# Reading an antibody's interface with a HigA antitoxin

The surface this antibody covers is a patch of helices and neighbouring loops, mixing exposed hydrophobic side chains with glutamates and accessible backbone. It belongs to a bacterial addiction module antidote protein of the HigA family. The binder is an Fv, a pair of heavy-chain and light-chain variable domains.

Target sequence: MLILWIAIKKGNSFVRRIIKNPITPGEMLKEEFLIPLKLTQRHFANHIGVDTKTINRVVKGRTALTPELAVKFAAAFSMNAEFWLNLQHAVDLWKIHKSGKNLPKPLIKAS

Starting antibody: VH: QVQLVQSGAEVKKPGSSVKVSCKASGYNIRSSNIHWVRQAPGQGLEWIGYIFLYFGEIEYNQKFKDKATITADESTNTAYMELSSLRSEDTAVYYCARINNVAAYWGQGTLVTVSS VL: DIQMTQSPSTLSASVGDRVTITCSASSSVNFVHWYQQKPGKAPKLLIYTTSNLSSGVPARFSGSGSGTEFTLTISSLQPDDFATYYCHQFNNLPSTFGQGTKVEVK

Co-folded model of the target and the binder:
């Protein structure tokens, strides 16, 4: 299982990839883990020591995945926390992109 | 109910190419790693590579880097593997599989036979 | 590359026997999956993440281990259990399988 590397590895340019309609951490949790394991959100929440409503809000995409919760997901499934954080990162970048906020002009020229 | 259904058996001549399809149903393939694995007659399992379509991650076993090309199409919910410059030693059953830390779902396999 | 070596390669056993298959990794891995494969069929997941029984798999199957040594155990072999078994790591690329252990009728 590999962590998505977003920028520096390609060498010829710094490319910030905006993923359209990103998969939320909650969607990933549900589709790839809870459903295959036949686990309810309540059982999973109890296992990792959090309130069920917290898991429900994350699954529904109503709240962001916190770093603390990402570490708990990673521990539960024997994976690294960066997987979960990168999912949230993509959601955050997409939200900013969709907001139409004016970005500053470059201070330095891209190579 | 998750299913991976692969394209049918192929008989190919040396030097040709083949493209094997793996259609998923019951979930959207963009969220998963789709692995490709081969099994030569009477032999064990050998990993070819995987695609994680959502992040655009494709990784190959170095042995197959110049042999296999892995792609996927989210609009048809289908993963593909193309084998080029076929040789007799490429004769095998080729599997696609959705594998993560808690589950593994395998396609039924596609026999590719390379003979003159 | 992490080499996965299974022992034994072939095992002759009778119904009711306790069967133990080992899988050794050339360097530490976080966990393994175990698969059962019958002739002409795709592999079937038995054990995920070293010790967790996949849905629908009989309780006579169990897995254990850590680091470089992993074990699949069948507590009382049944007729349906004559098959080939593979361990699998995908924590490090390239992903690798053990060479397989064929469990056959004595």
């Amino acid at each position: 299982m590999l962590i998505l590397w977003i920028a520096i590895k390609k060498g010829n340019s710094f490319v910030r990839r905006i993923i359209k309609n990103p998969i939320t951490p909650g969607e990933m949790l549900k589709e790839e883990f809870l459903i295959p394991l036949k686990l309810t959100q309540r059982h999973f929440a109890n296992h990792i020591g959090v309130d069920t409503k917290t898991i429900n809000r994350v699954v529904k995409g109503r709240t962001a995945l916190t770093p603390e919760l990402a570490v708990k997901f990673a521990a539960a499934f024997s994976m690294n926390a960066e997987f979960w954080l990168n999912l949230q990162h993509a959601v955050d970048l997409w939200k900013i992109h969709k907001s139409g906020k004016n970005l500053p002009k470059p201070l330095i020229k891209a190579s | 109910q998750v299913q991976l259904v692969q394209s049918g058996a192929e008989v190919k001549k040396p030097g040709s190419s083949v493209k094997v399809s793996c259609k998923a149903s019951g979930y959207n393939i963009r969220s998963s790693n789709i692995h490709w694995v081969r099994q030569a007659p009477g032999q064990g399992l050998e990993w070819i590579g995987y695609i994680f379509l959502y992040f655009g991650e494709i990784e190959y076993n170095q042995k197959f880097k110049d042999k296999a090309t892995i792609t996927a199409d989210e609009s048809t919910n289908t993963a593909y593997m193309e084998l080029s410059s076929l040789r007799s030693e490429d004769t095998a059953v080729y599997y696609c599989a959705r594998i993560n830390n808690v589950a593994a779902y395998w396609g039924q396999g596609t026999l590719v036979t390379v003979s003159s | 590359d992490i080499q996965m070596t299974q022992s034994p390669s072939t095992l002759s056993a009778s119904v009711g026997d306790r069967v133990t298959i080992t899988c050794s990794a050339s360097s530490s891995v976080n966990f393994v999956h175990w698969y059962q494969q019958k002739p002409g069929k795709a592999p079937k997941l038995l054990i995920y993440t070293t010790s967790n029984l996949s849905s629908g798999v009989p309780a006579r199957f169990s897995g254990s281990g850590s680091g470089t040594e992993f074990t699949l155990t069948i507590s009382s072999l049944q007729p349906d259990d004559f098959a080939t078994y593979y361990c699998h790591q995908f924590n490090n690329l390239p992903s690798t399988f053990g060479q397989g252990t064929k469990v056959e009728v004595k």

Every structure and outcome here is computed, and none is measured. Numbering runs sequentially along each chain. Each design is built on and compared with the template, the best design so far.

## Design 1: tyrosine in place of heavy-chain Arg98, asparagine in place of light-chain Phe31

Arg98, in CDR-H3, forms a salt bridge with target Glu32 and hydrogen-bonds to the Glu31 backbone. Phe31, in CDR-L1, rests against target Ser78. Tighter or looser binding after these substitutions?

Result: Much looser, by prediction. No reliable bound structure emerges. Losing the charge pair is a plausible cause, though either substitution could be responsible.

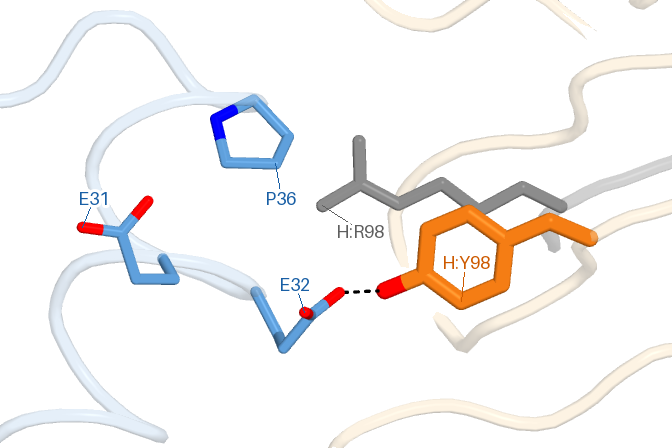
Tyrosine (orange) in place of heavy-chain Arg98 (gray), with target Glu31, Glu32 and Pro36 (blue). These views use one predicted model apiece and draw its polar contacts as dashes; a bond that most other predictions lack is treated as absent in the text.

## Design 2: threonine in place of heavy-chain Arg98

This time only the arginine bonded to target Glu31 and Glu32 changes. Does threonine favour binding or disfavour it?

Result: It strongly disfavours predicted binding, and the complex again cannot be modelled with confidence. Short, neutral threonine offers neither arginine's reach nor its charge, suggesting that this position anchors the interface.

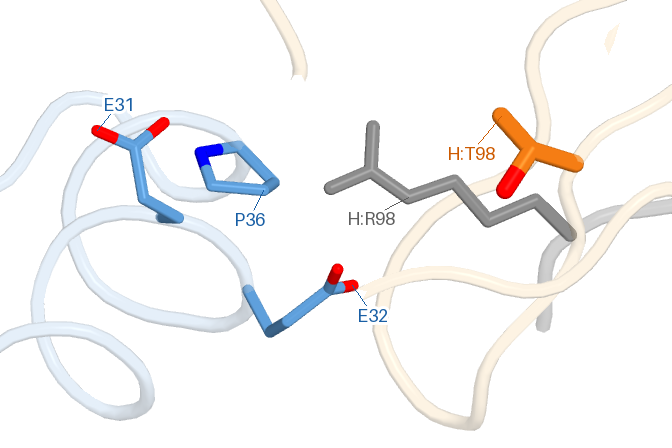
Threonine in place of heavy-chain Arg98, with target Glu31, Glu32 and Pro36.

## Design 3: phenylalanine in place of heavy-chain Tyr27

Tyr27, in CDR-H1, only grazes target Glu32. What does removing its hydroxyl mean for binding?

Result: Enhanced binding is predicted, and this becomes the template. Phe27 makes no lasting target contact. However, heavy-chain Ser32 gains a hydrogen bond to target Glu32, while heavy-chain Ser31 stops packing against that glutamate. The benefit may come indirectly, from the loop settling differently.

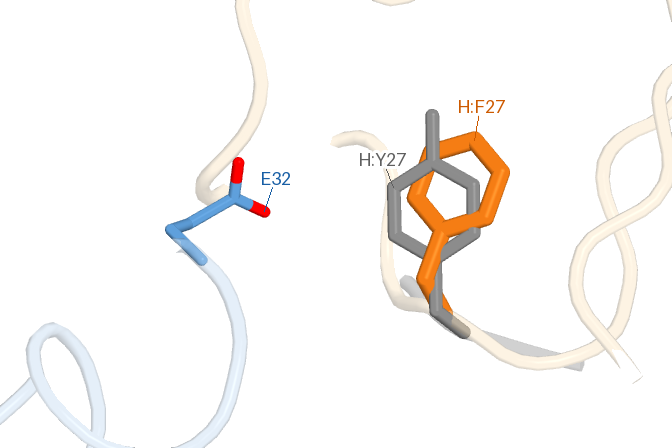
Phenylalanine in place of heavy-chain Tyr27, with target Glu32.

## Design 4: leucine, glutamine, tyrosine and glutamine in place of heavy-chain Ser32, Asn33, Phe55 and Asn100

Ser32 hydrogen-bonds to target Glu32, and Asn33 touches Trp5 and Ile6. Phe55, in CDR-H2, lies against target Ile19, Asn86 and Leu87. Asn100 touches target Trp5 and bonds to the Glu32 backbone. With all four replaced, does the antibody bind more or less avidly?

Result: Far less avidly, the prediction says, with no dependable placement on the target. Leucine cannot make serine's side-chain hydrogen bond, the glutamines lengthen polar side chains, and tyrosine brings a hydroxyl to a largely hydrophobic patch. Any of these might hurt.

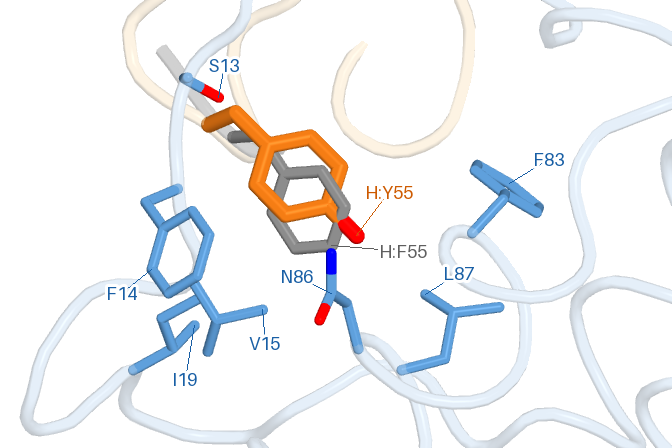
Tyrosine in place of heavy-chain Phe55, laid onto the template's pose, with target residues including Ile19, Phe83, Asn86 and Leu87.

## Design 5: isoleucine in place of heavy-chain Asn33

Asn33, in CDR-H1, sits against target Trp5 and Ile6. What's the likely effect of a hydrophobic residue here?

Result: Likely no real change in predicted binding, so the template stays. Ile33 has no persistent target contact, which suggests that asparagine's packing contributes little.

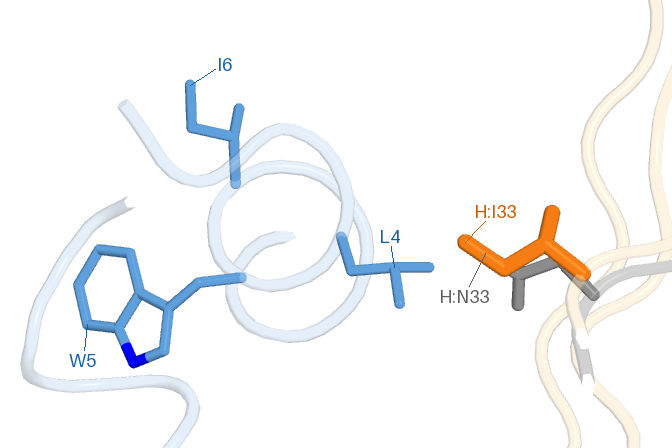
Isoleucine in place of heavy-chain Asn33, with target Leu4, Trp5 and Ile6.

## Design 6: methionine in place of heavy-chain Ser31, alanine in place of light-chain Ser54

Ser31, in CDR-H1, touches target Met28 and hydrogen-bonds to Glu32. Ser54, in CDR-L2, has no regular target contact. Is binding impaired by this pair?

Result: Not at all; predicted binding is enhanced, and both substitutions enter the template. The antibody shifts, and Met31 lies across target Ile23, Glu27, Met28 and Glu31, while Ala54 stays clear. Methionine's long, flexible side chain may gain more in packing than it loses in hydrogen bonding, though neither substitution is tested alone.

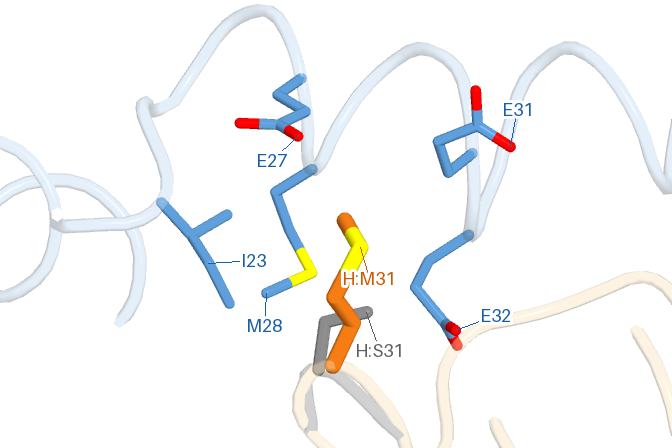
Methionine in place of heavy-chain Ser31, with target Ile23, Glu27, Met28, Glu31 and Glu32.

## Design 7: tyrosine, glycine and leucine in place of heavy-chain Gly56, Arg98 and Ile99, leucine in place of light-chain Phe31

Gly56 brushes target Arg17, Arg98 holds Glu31 and Glu32, Ile99 makes no consistent contact, and Phe31 touches Ser78. Tighter or looser binding?

Result: Much looser, as computed, and the binding position becomes uncertain. Given design 2, losing Arg98 could be enough, although the other substitutions may contribute.

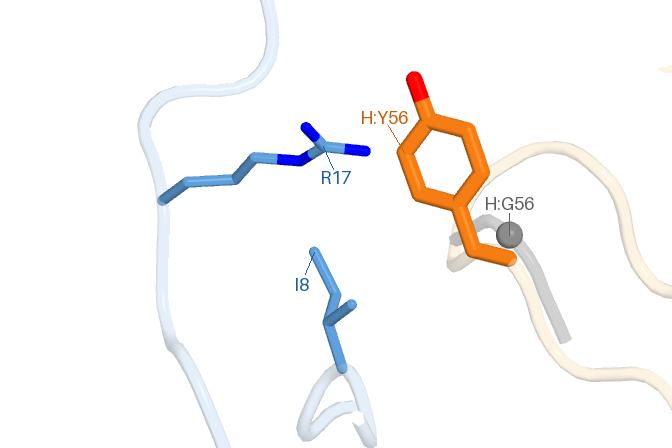
Tyrosine in place of heavy-chain Gly56, with target Ile8 and Arg17.

## Design 8: asparagine in place of heavy-chain Met31, aspartate in place of light-chain Asn91

Met31 spans target Ile23, Glu27, Met28 and Glu31. Asn91, in CDR-L3, makes no steady contact. Does this pair favour binding or disfavour it?

Result: It disfavours predicted binding. Asn31 reaches only target Ile23, and Asp91 engages nothing. The antibody moves, heavy-chain Arg30 leaves target Ile23, and heavy-chain Asn100 loses a hydrogen bond to Glu32. Reduced packing at position 31 is a reasonable, unproven explanation.

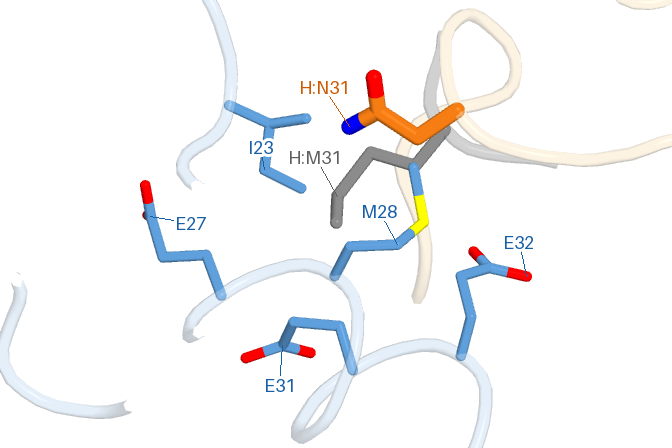
Asparagine in place of heavy-chain Met31, with target Ile23, Glu27, Met28, Glu31 and Glu32.

## Design 9: serine, lysine and lysine in place of heavy-chain Met31, Asn33 and Ala103, alanine in place of light-chain Ser95

Met31 covers its patch around target Met28, and Ala103 skims Pro36. In this template, neither Asn33 nor Ser95 stays in touch with the target. What is the consequence for binding?

Result: Sharply reduced binding is predicted. Lys103 forms a salt bridge with target Glu32, bonds to its backbone and packs against Pro36. Ser31 returns to target Met28 and Glu32, while Lys33 and Ala95 stay clear. The pose changes, and heavy-chain Asn100 loses a hydrogen bond to Glu32. Lost methionine packing or crowded positive charges may outweigh the new salt bridge.

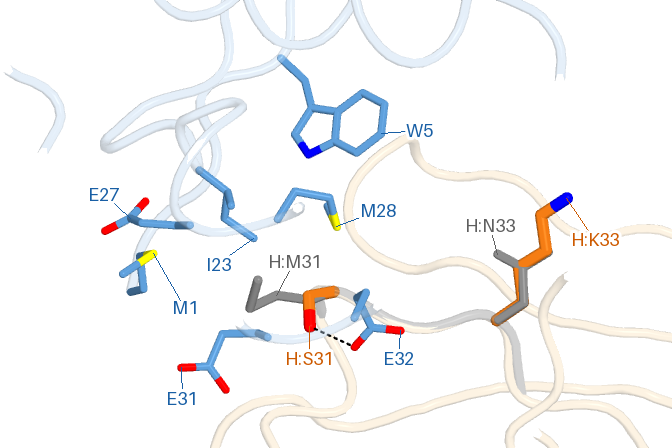
Serine and lysine in place of heavy-chain Met31 and Asn33, with target residues including Trp5, Met28 and Glu32.

## Design 10: isoleucine in place of light-chain Val32

Val32, in CDR-L1, has no lasting target contact. With a slightly larger side chain, does the antibody bind more or less avidly?

Result: Apparently neither; modelled binding looks unchanged. Ile32 also stays off the target, so this conservative substitution probably leaves the interface alone.

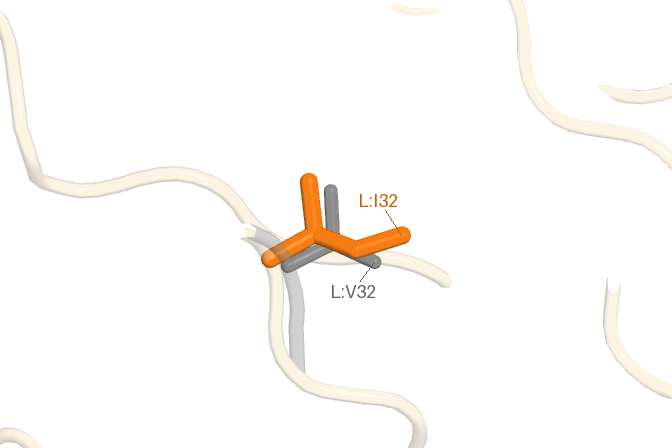
Isoleucine in place of light-chain Val32, with no target residue close enough to draw.

## Design 11: glutamate in place of light-chain Asn91

Asn91 has no regular partner on the target. What's the likely effect of a negative charge here?

Result: Likely no real change in computed binding. Glu91 finds no partner either. This tolerance hints that position 31 is the costlier substitution in design 8, although aspartate and glutamate need not behave alike.

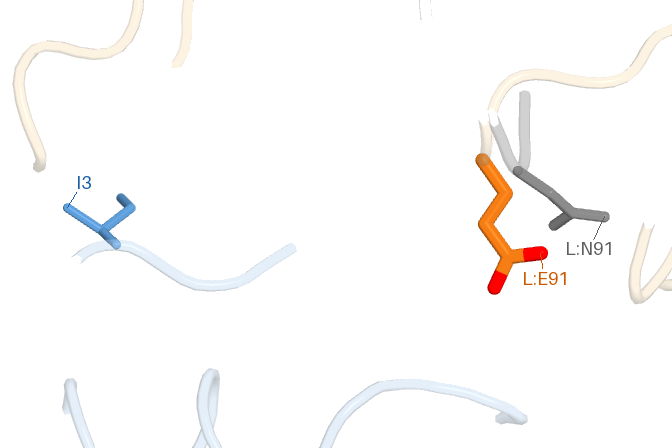
Glutamate in place of light-chain Asn91, with target Ile3.

## Design 12: lysine in place of heavy-chain Asn101

Asn101, in CDR-H3, hydrogen-bonds to the backbone of target Phe77 and Ser78. Is binding impaired by lysine?

Result: Yes, predicted binding is severely impaired. Lys101 keeps those bonds and adds packing against Ser78, so the contacts alone don't explain the loss. The antibody shifts, perhaps because this site cannot comfortably hold a longer, charged side chain.

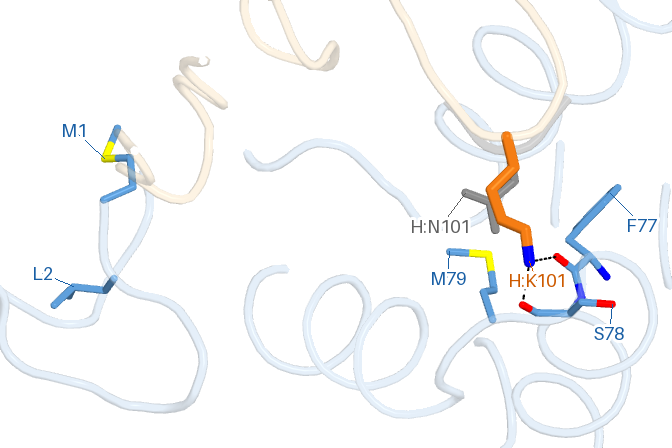
Lysine in place of heavy-chain Asn101, with target residues including Phe77, Ser78 and Met79.

## Design 13: arginine, glycine and aspartate in place of heavy-chain Met31, Asn33 and Glu57, serine in place of light-chain Ala54

Of these, only Met31 consistently touches the target, at Ile23, Glu27, Met28 and Glu31. Tighter or looser binding?

Result: Looser, by prediction. Arg31 packs broadly and forms salt bridges with target Glu27, Glu31 and Glu32, while Gly33 and Ser54 stay clear. Heavy-chain Asp57 and Tyr50 bond to the target's Ala7 backbone, and light-chain Ser55 packs against Lys38.

Meanwhile, heavy-chain Phe55 leaves target Ile19 and Asn86 and takes over Phe83 from heavy-chain Phe52. Disturbed aromatic packing may cost more than the exposed salt bridges return, but no single substitution can be blamed.

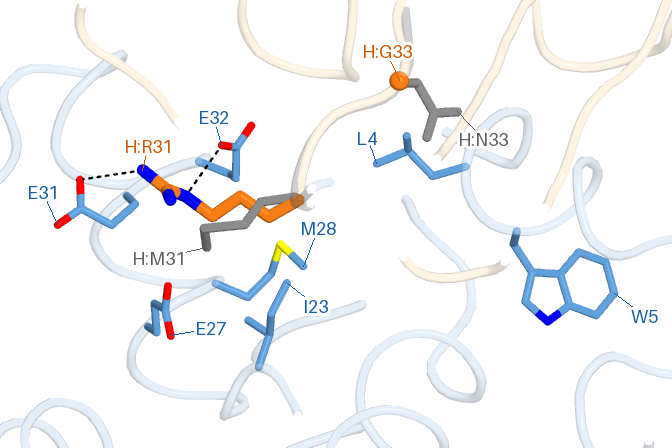
Arginine and glycine in place of heavy-chain Met31 and Asn33, with target residues including Trp5, Glu27, Glu31 and Glu32.

## Design 14: methionine in place of heavy-chain Glu57

Glu57, in CDR-H2, makes no persistent target contact. Does removing its charge favour binding or disfavour it?

Result: Neither, the prediction suggests, and the template stays. Met57 also fails to settle against the target, so its hydrophobic side chain seems to have little to offer.

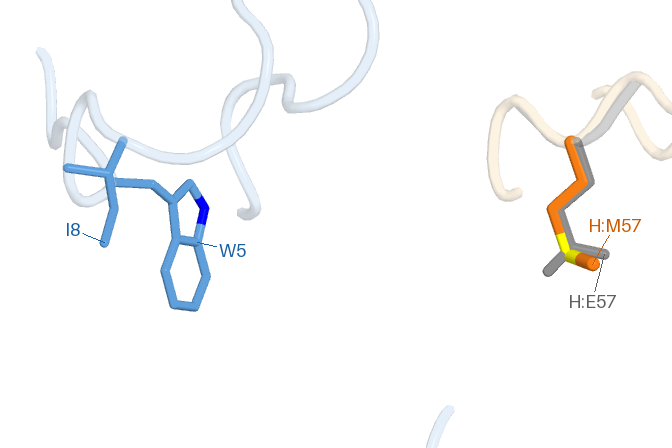
Methionine in place of heavy-chain Glu57, with target Trp5 and Ile8.

## Design 15: valine, isoleucine and arginine in place of heavy-chain Ile29, Asn33 and Tyr50, alanine in place of light-chain Ser95

None of these residues keeps steady contact with the target. What does replacing them together mean for binding?

Result: Enhanced binding is predicted, and all four are kept. The new residues also stay off the target, but the antibody repositions. Heavy-chain Met31 extends its packing to target Glu32, while heavy-chain Asn100 loses a hydrogen bond to it. The gain is presumably indirect and cannot be assigned to one substitution; Ile33 alone makes little difference in design 5.

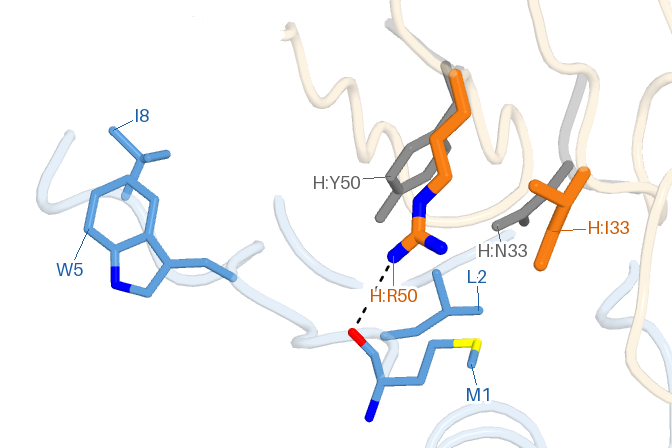
Arginine and isoleucine in place of heavy-chain Tyr50 and Asn33, with target Met1, Leu2, Trp5 and Ile8.

## The best design overall

Design 15 is the best, with a confidently modelled interface and far better predicted binding than the starting antibody. It carries heavy-chain Phe27, Val29, Met31, Ile33 and Arg50, plus light-chain Ala54 and Ala95.

Final antibody: VH: QVQLVQSGAEVKKPGSSVKVSCKASGFNVRMSIIHWVRQAPGQGLEWIGRIFLYFGEIEYNQKFKDKATITADESTNTAYMELSSLRSEDTAVYYCARINNVAAYWGQGTLVTVSS VL: DIQMTQSPSTLSASVGDRVTITCSASSSVNFVHWYQQKPGKAPKLLIYTTSNLASGVPARFSGSGSGTEFTLTISSLQPDDFATYYCHQFNNLPATFGQGTKVEVK

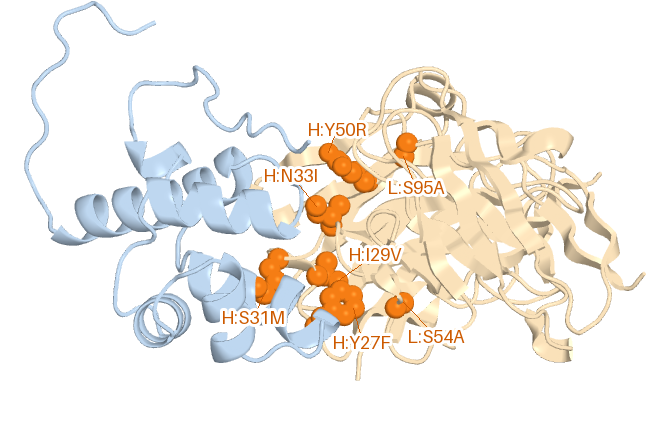
The final complex, with the target pale blue, the antibody pale orange and side chains that differ from the start as orange spheres.

## What this target wants

Around target Glu31 and Glu32, the predictions favour heavy-chain Arg98 for its reach and charge, supported by hydrogen bonds from small, polar heavy-chain Ser32 and Asn100. They favour compact heavy-chain Asn101 against the target's Phe77 and Ser78 backbone, and appear to prefer flexible, hydrophobic heavy-chain Met31 over target Ile23 and Met28.

The favoured model also sets aromatic heavy-chain Phe52, Tyr54 and Phe55 against the hydrophobic patch around target Ile19, Phe83 and Leu87. Heavy-chain Val102 and light-chain Tyr48 cover target Leu37, and light-chain Phe31 meets Ser78. None of these is tested alone.

The predictions argue against replacing heavy-chain Arg98, putting lysine at heavy-chain position 101, or chasing extra salt bridges at the expense of packing. Residues outside direct contact, such as heavy-chain Phe27, deserve attention too, since they may shape how the contacting loops sit.